Interviewer: A methionine sits in a loop of our target, beside a patch of aromatic side chains. The protein is the very short patch repair endonuclease of Rubripirellula obstinata, possibly just one domain of it.

The target sequence is: MASVTAKDTKPELVVRKLVHRLGYRYRLHVADLPGKPDLVFKRLRLVIFVNGCFWHQHRGCRKSKLPTMNRSFWTEKLFRNKQRDKQNKRRLTSLGWTYLVIWECETRRIDRLTEKLSRFLTEQEQHAEETNRH

The starting minibinder, 66 residues long, is: SRARYERMSREELIAEAERLGREIYRITGGSAEEHENFVDNMRLLDNADLVELLVRLERQLAQVRQ

Backbone model:
């Protein structure tokens, strides 16, 4: 059995491998969806964003520390990015999509991440089955 | 220098930003951790933002050399 290690793999690849191991099919880079989510599950109307903690400013995370050099440049850039993230999530929701955010730092704890993904996907599968039945 | 940066490839922009940042940290006595974070963070920028950062780094370097 091939193991997934967070140390040697990009966060989005860790998530992709875990989702695939859980038996779910997804598409990558679906155009037209707000924020260009990393994983798209069309049948479930579900997307997963795999966010870098610095770039998307993960609250309370050590990796989201603001740089001291050129602080005003970074403050402005990251604020605009945060506002864009908010807008994209609102647009997704208005289009009937559900989203999950997985943070880069979460991909270092494979067992916890696998459990989180399994629980979330199972809940969405059950919701989709109930809705489609009437 | 903006015009010069705008003609550079992404690899060239990254290398130049790393070079300027290293010199600023050397002169100002910044920590190795701060320099490593700078290098990691600037690689997240697109080319237009890298050009803007480079312009600011040039100004900063000139300031700290006085």
């Amino acid at each position: 059995m091939a193991s997934v290690t967070a140390k040697d793999t990009k966060p989005e690849l860790v998530v992709r491998k875990l989702v695939h191991r859980l038996g779910y099919r997804y598409r990558l880079h679906v155009a037209d969806l707000p924020g260009k989510p990393d994983l798209v599950f069309k049948r479930l109307r579900l997307v997963i964003f795999v966010n870098g903690c610095f770039w998307h400013q993960h609250r309370g995370c050590r990796k989201s520390k603001l740089p001291t050099m050129n602080r005003s440049f970074w403050t402005e850039k990251l604020f605009r990015n945060k506002q864009r993230d908010k807008q994209n999530k609102r647009r997704l929701t208005s289009l009937g999509w559900t989203y999950l955010v997985i943070w880069e730092c979460e991909t270092r704890r494979i067992d916890r991440l696998t459990e989180k993904l399994s629980r979330f996907l199972t809940e969405q599968e059950q919701h989709a089955e109930e809705t489609n039945r009437h | 220098s903006r015009a010069r940066y705008e003609r550079m490839s992404r690899e060239e922009l990254i290398a130049e930003a790393e070079r300027l940042g290293r010199e600023i940290y050397r002169i100002t006595g910044g920590s190795a951790e701060e320099h490593e974070n700078f290098v990691d963070n600037m690689r997240l920028l697109d080319n237009a933002d890298l050009v803007e950062l480079l312009v600011r780094l040039e100004r900063q370097l000139a300031q700290v050399r006085q």

How do they meet?

Designer: All the structures and binding effects here are computed, and it would take experiments to confirm them. That methionine, the target's M69, lies against the binder's second, third and fourth helices. The target's F54, W55, F73 and W74 form the aromatic patch, while its N70, S72 and K77 offer polar contacts.

Interviewer: What does the binder mutation Y25H do?

Designer: Y25, in the second helix, rests against the target's M69. With histidine the modelled interface improves, and this variant becomes the current lead. H25 touches the same methionine, so the contacts don't explain the gain.

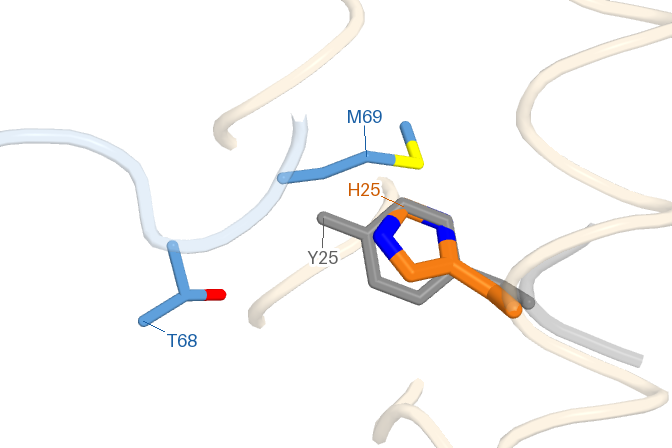
Y25H beside the target's T68 and M69, with the old side chain gray, the new one orange and target residues blue. Here and below, any dashes link polar atoms that lie close in one sampled model; the discussion ignores those that don't recur across predictions.

Interviewer: And R56D, in the fourth helix?

Designer: In the current lead, R56 lies against the target's F73. The mutation is predicted to boost binding, so it is carried forward with H25. D56 trades the ring contact for a hydrogen bond to the target's N70. A short carboxylate is a good acceptor, and that bond may account for the gain in this setting.

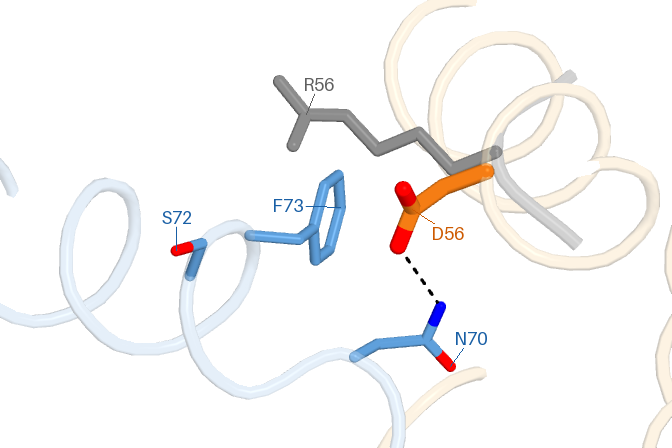
R56D with the target's N70, S72 and F73.

Interviewer: What about N41L?

Designer: N41, in the third helix, sits against the target's F54 and W74. Leucine is predicted to be harmful, and N41 stays. L41 keeps both contacts and reaches the target's P67 too. A hydrophobic side chain would seem to suit those neighbours, so the contacts leave the loss unexplained.

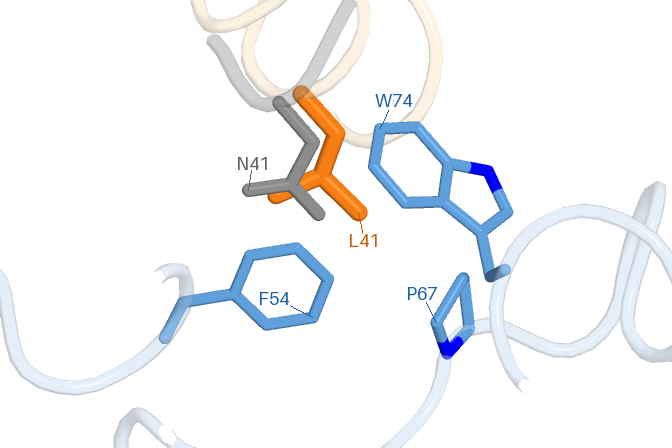
N41L among the target's F54, P67 and W74.

Interviewer: Suppose I24M, E33Q, E52L and L57V come together.

Designer: The binder's I24 and L57 both touch the target's M69, E52 grazes its F73, and E33 has no lasting contact. The modelled interface deteriorates, and the set is dropped. The new residues have the same partners as the old. A poorer fit around M69 is possible, but no single mutation can be blamed.

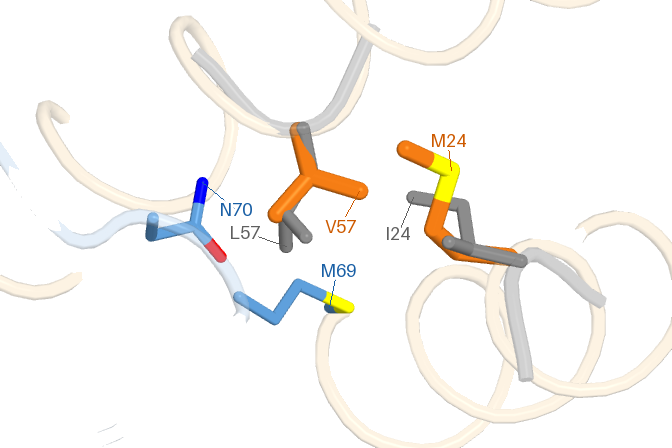
L57V and I24M near the target's M69 and N70.

Interviewer: How does L44E fare?

Designer: L44, in the third helix, leans on the target's F54 and W55. Glutamate is predicted to diminish binding, so the current lead stands. E44 keeps W55 but loses F54, while the binder's E52 gains a salt bridge to the target's K77. Here the lost hydrophobic cover may outweigh the new charge pair.

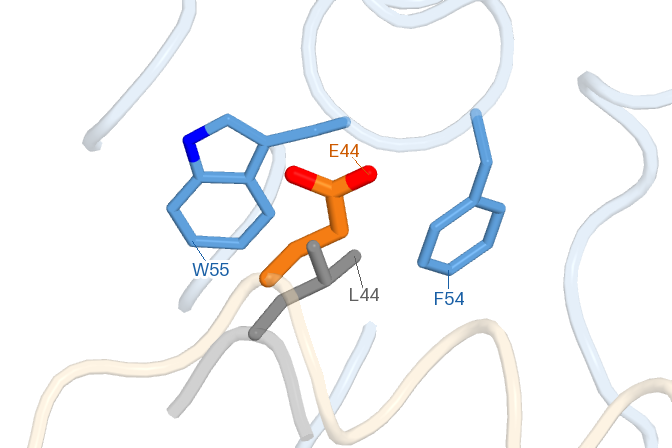
L44E beside the target's F54 and W55.

Interviewer: What happens with D49Y?

Designer: D49, in the fourth helix, lies against the target's K77 and forms a salt bridge with it. The modelled interface deteriorates sharply, and D49 is retained. The variant has no reliably predicted placement, so its contacts are unknown. Tyrosine removes the charge that pairs with the lysine, which is a plausible cause.

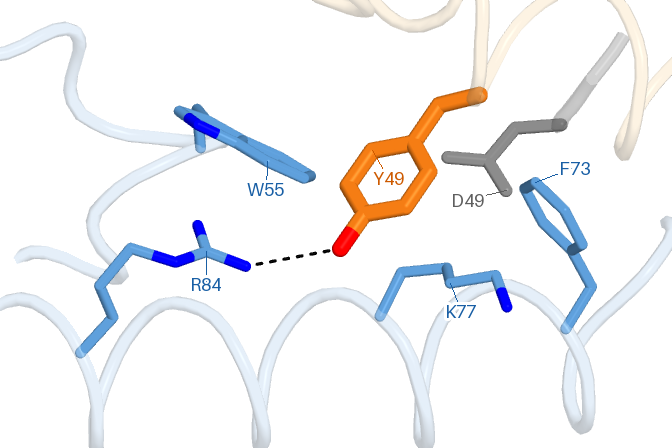
D49Y with the target's W55, F73, K77 and R84.

Interviewer: And the combination of G21N, N41D, D56E and Q60H?

Designer: G21 brushes the target's M69, and N41 meets its F54 and W74. D56 hydrogen-bonds to the target's N70, which Q60 also touches. Together the mutations are predicted to be very harmful, and none is kept. Where this variant would sit is uncertain. Several parts of the interface change at once, so their effects can't be separated.

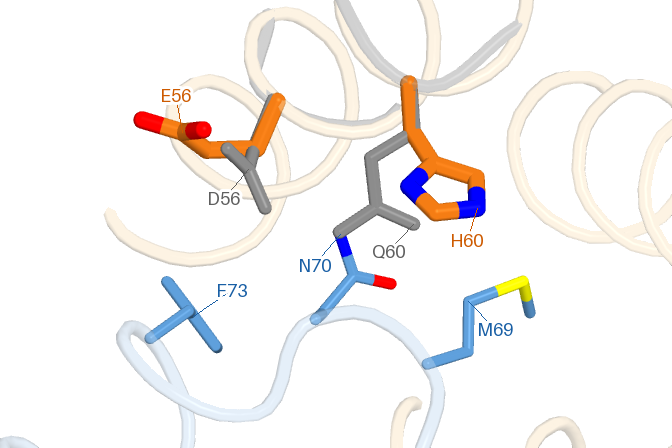
D56E and Q60H, overlaid on the earlier design's pose, with the target's M69, N70 and F73.

Interviewer: What does E52M change?

Designer: E52, in the fourth helix, only skims the target's F73. Methionine is predicted to be harmless, but brings no gain and isn't adopted. M52 skims the ring just as lightly, which suggests its hydrophobic chain finds little to cover.

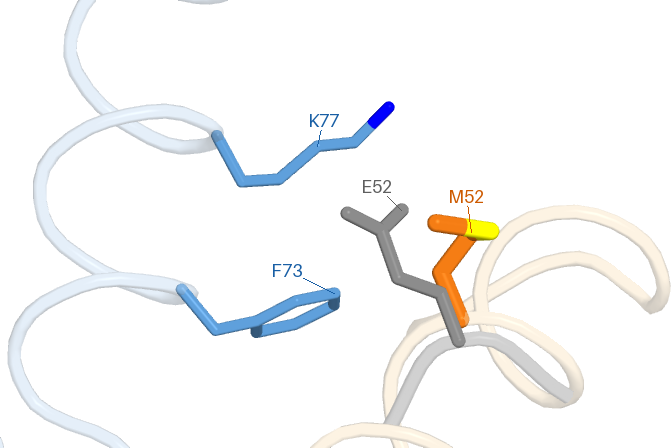
E52M near the target's F73 and K77.

Interviewer: How about I24L?

Designer: I24 contacts the target's M69 from the second helix. The modelled interface holds about level, so I24 remains. Leucine still meets M69, although the binder's H25 loses its contact there. A hydrophobic side chain of the same size apparently does much the same job.

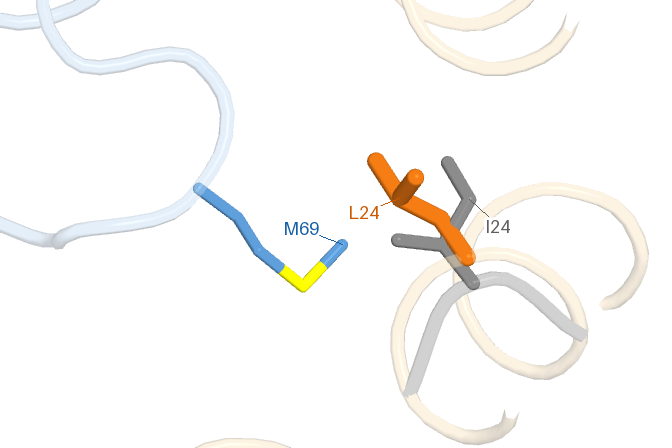
I24L beside the target's M69.

Interviewer: What if E52G removes that glutamate's side chain?

Designer: E52 has only its glancing contact with the target's F73. Predicted binding is essentially unchanged, and the current lead stays. Even glycine remains marginally in touch with the ring, so the glutamate side chain probably contributes little.

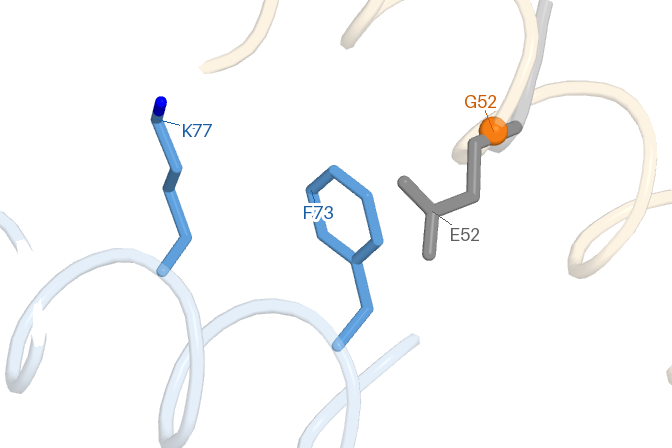
E52G with the target's F73 and K77.

Interviewer: And E52A?

Designer: Again the starting point is glutamate at the edge of the target's F73. Alanine is predicted to be harmless, without displacing the current lead. It makes the same faint contact. Alanine generally favors helices much more than glycine does, but no benefit from that shows here.

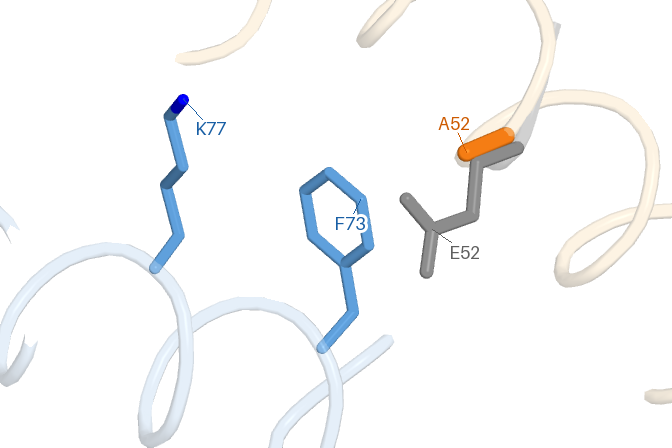
E52A beside the target's F73 and K77.

Interviewer: Where does D56G take the design?

Designer: D56 supplies a hydrogen bond to the target's N70. Glycine is predicted to diminish binding and is set aside. G56 scarcely reaches N70, although the binder's L53 picks up a backbone hydrogen bond to it. That may not make up for losing the aspartate's bond, and glycine could also loosen the helix.

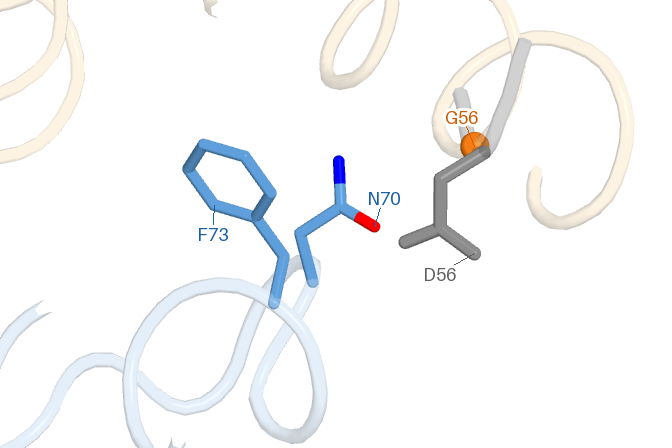
D56G near the target's N70 and F73.

Interviewer: What about reversing a charge with E52K?

Designer: The glutamate just grazes the target's F73. With lysine, the modelled interface neither improves nor deteriorates appreciably, so E52 stays. K52 lies more fully against the ring, to no evident advantage. The sign of the charge seems to matter little at this position.

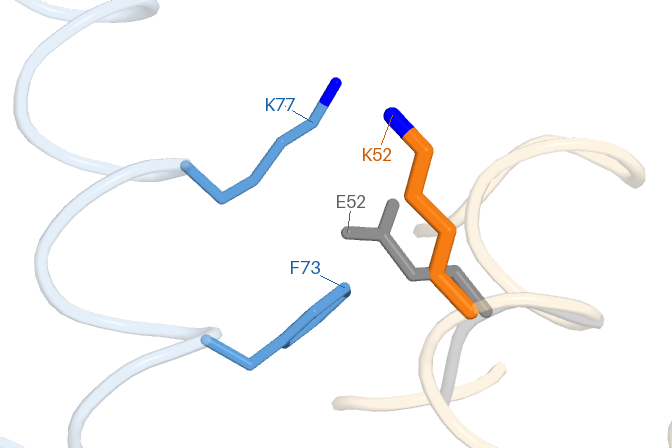
E52K with the target's F73 and K77.

Interviewer: How does N41Y compare with the current lead?

Designer: N41 touches the target's F54 and W74. Tyrosine is predicted to be harmful and isn't kept. Like leucine, it preserves those contacts and adds the target's P67. Reaching the proline is apparently not enough to improve this design.

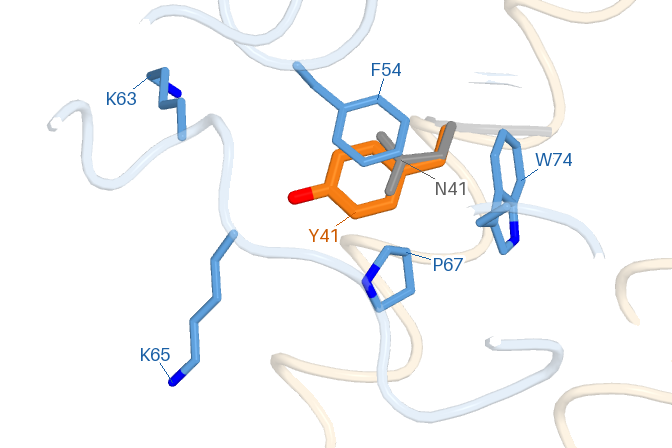
N41Y among the target's F54, K63, K65, P67 and W74.

Interviewer: And D49V?

Designer: D49 is the salt-bridge partner of the target's K77. Valine is predicted to diminish binding greatly, so aspartate stays. No dependable bound arrangement emerges for this variant. Since a small side chain and a large one both fare badly, the missing carboxylate is a likelier cause than bulk alone.

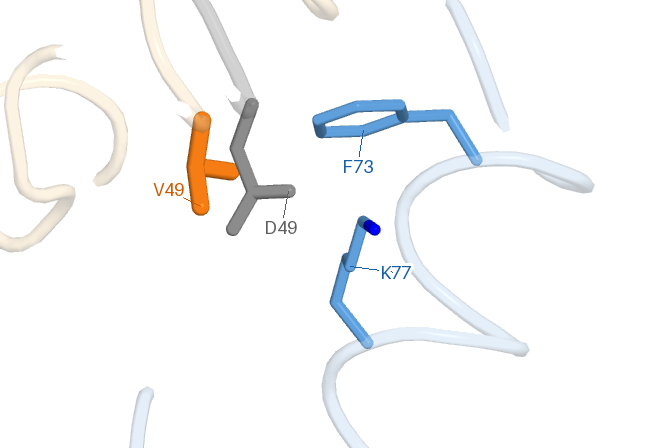
D49V beside the target's F73 and K77.

Interviewer: What comes of M42W, E52Y, D56A and Q60L together?

Designer: M42 lightly touches the target's W74, as E52 does its F73. D56 bonds to the target's N70, and Q60 rests against it. The modelled interface deteriorates severely, and the current lead is unchanged. This variant can't be placed with any certainty. Stripping polar partners from N70 could contribute, as could the bulky new rings, but nothing separates them.

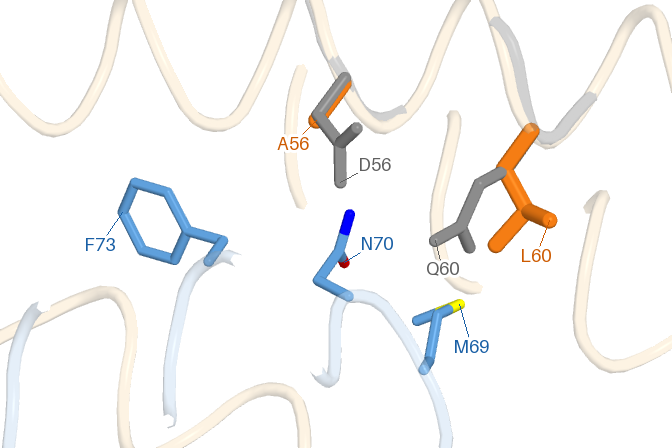
Q60L and D56A, superimposed on the earlier design's pose, with the target's M69, N70 and F73.

Interviewer: What does N41A do?

Designer: It shortens the asparagine lying against the target's F54 and W74. The mutation is predicted to be harmful and is dropped. A41 still touches both rings, so the contacts offer no clear reason. In this background, asparagine does better than both smaller and larger replacements.

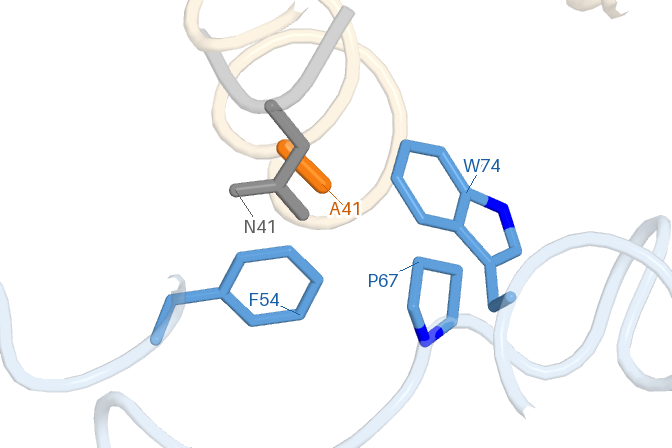
N41A with the target's F54, P67 and W74.

Interviewer: And A62E?

Designer: A62, late in the fourth helix, makes no sustained contact with the target. Predicted binding stays about the same, and alanine is retained. E62 finds no partner either, presumably because it lies outside the interface.

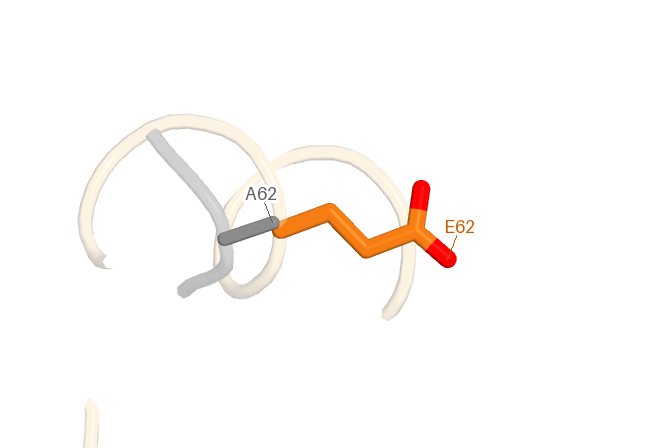
A62E, with no target residue close enough to be drawn.

Interviewer: What happens when H35F, N41L, L44E and D56R are combined?

Designer: H35, in the third helix, has no stable target contact. N41 meets the target's F54 and W74, L44 meets its F54 and W55, and D56 bonds to its N70. The combination is predicted to boost binding and becomes the current lead.

F35 now rests on the target's M69, and L41 adds its P67. E44 both touches and hydrogen-bonds to the target's W55. R56 makes a backbone hydrogen bond with the target's N70, lies along its F73 and forms a salt bridge with its E76. Elsewhere, the binder's F38 and M42 settle against W74, while its H25 loses M69 and its L53 loses N70.

N41L and L44E are each predicted to be harmful alone, and D56R undoes an earlier gain. Phenylalanine suits a methionine neighbour and might shift the fit so that the others work differently. But H35F never appears alone, so the credit belongs to the set.

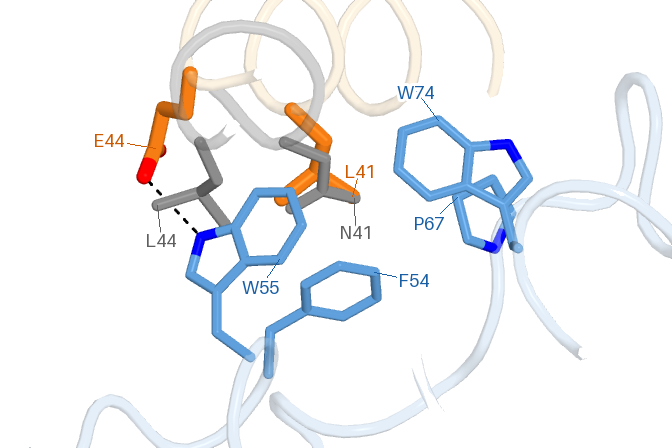
N41L and L44E with the target's F54, W55, P67 and W74.

Interviewer: Which design is best overall?

Designer: That one. It differs from the start by Y25H, H35F, N41L and L44E, with position 56 back to arginine. Its modelled interface is far better than the starting one and is predicted with confidence.

Its sequence is: SRARYERMSREELIAEAERLGREIHRITGGSAEEFENFVDLMRELDNADLVELLVRLERQLAQVRQ

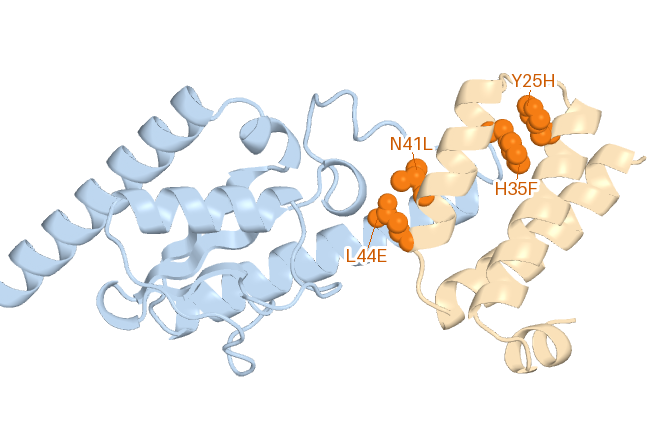
The whole final complex, with the target pale blue, the binder pale orange and side chains that differ from the start as orange spheres.

Interviewer: So what does this target want from a binder?

Designer: The predictions favor hydrophobic side chains around the target's M69, supplied by the binder's I24, F35, F38 and L57. They also favor nonpolar cover over the aromatic patch, from the binder's F38, L41, M42, L45 and L53.

Among polar contacts, the clearest preference is aspartate at binder position 49, facing the target's K77. The best design also pairs its E34 with the target's T68, its E44 with W55, its R56 with N70 and E76, and its Q60 with N70. Binder position 52 tolerates varied side chains, 24 accepts leucine and 62 accepts glutamate.

The predictions argue against replacing D49 with an uncharged, hydrophobic residue and against glycine at 56. They favor L41 and E44 only in the company of F35 and R56, so those residues are best considered as a group.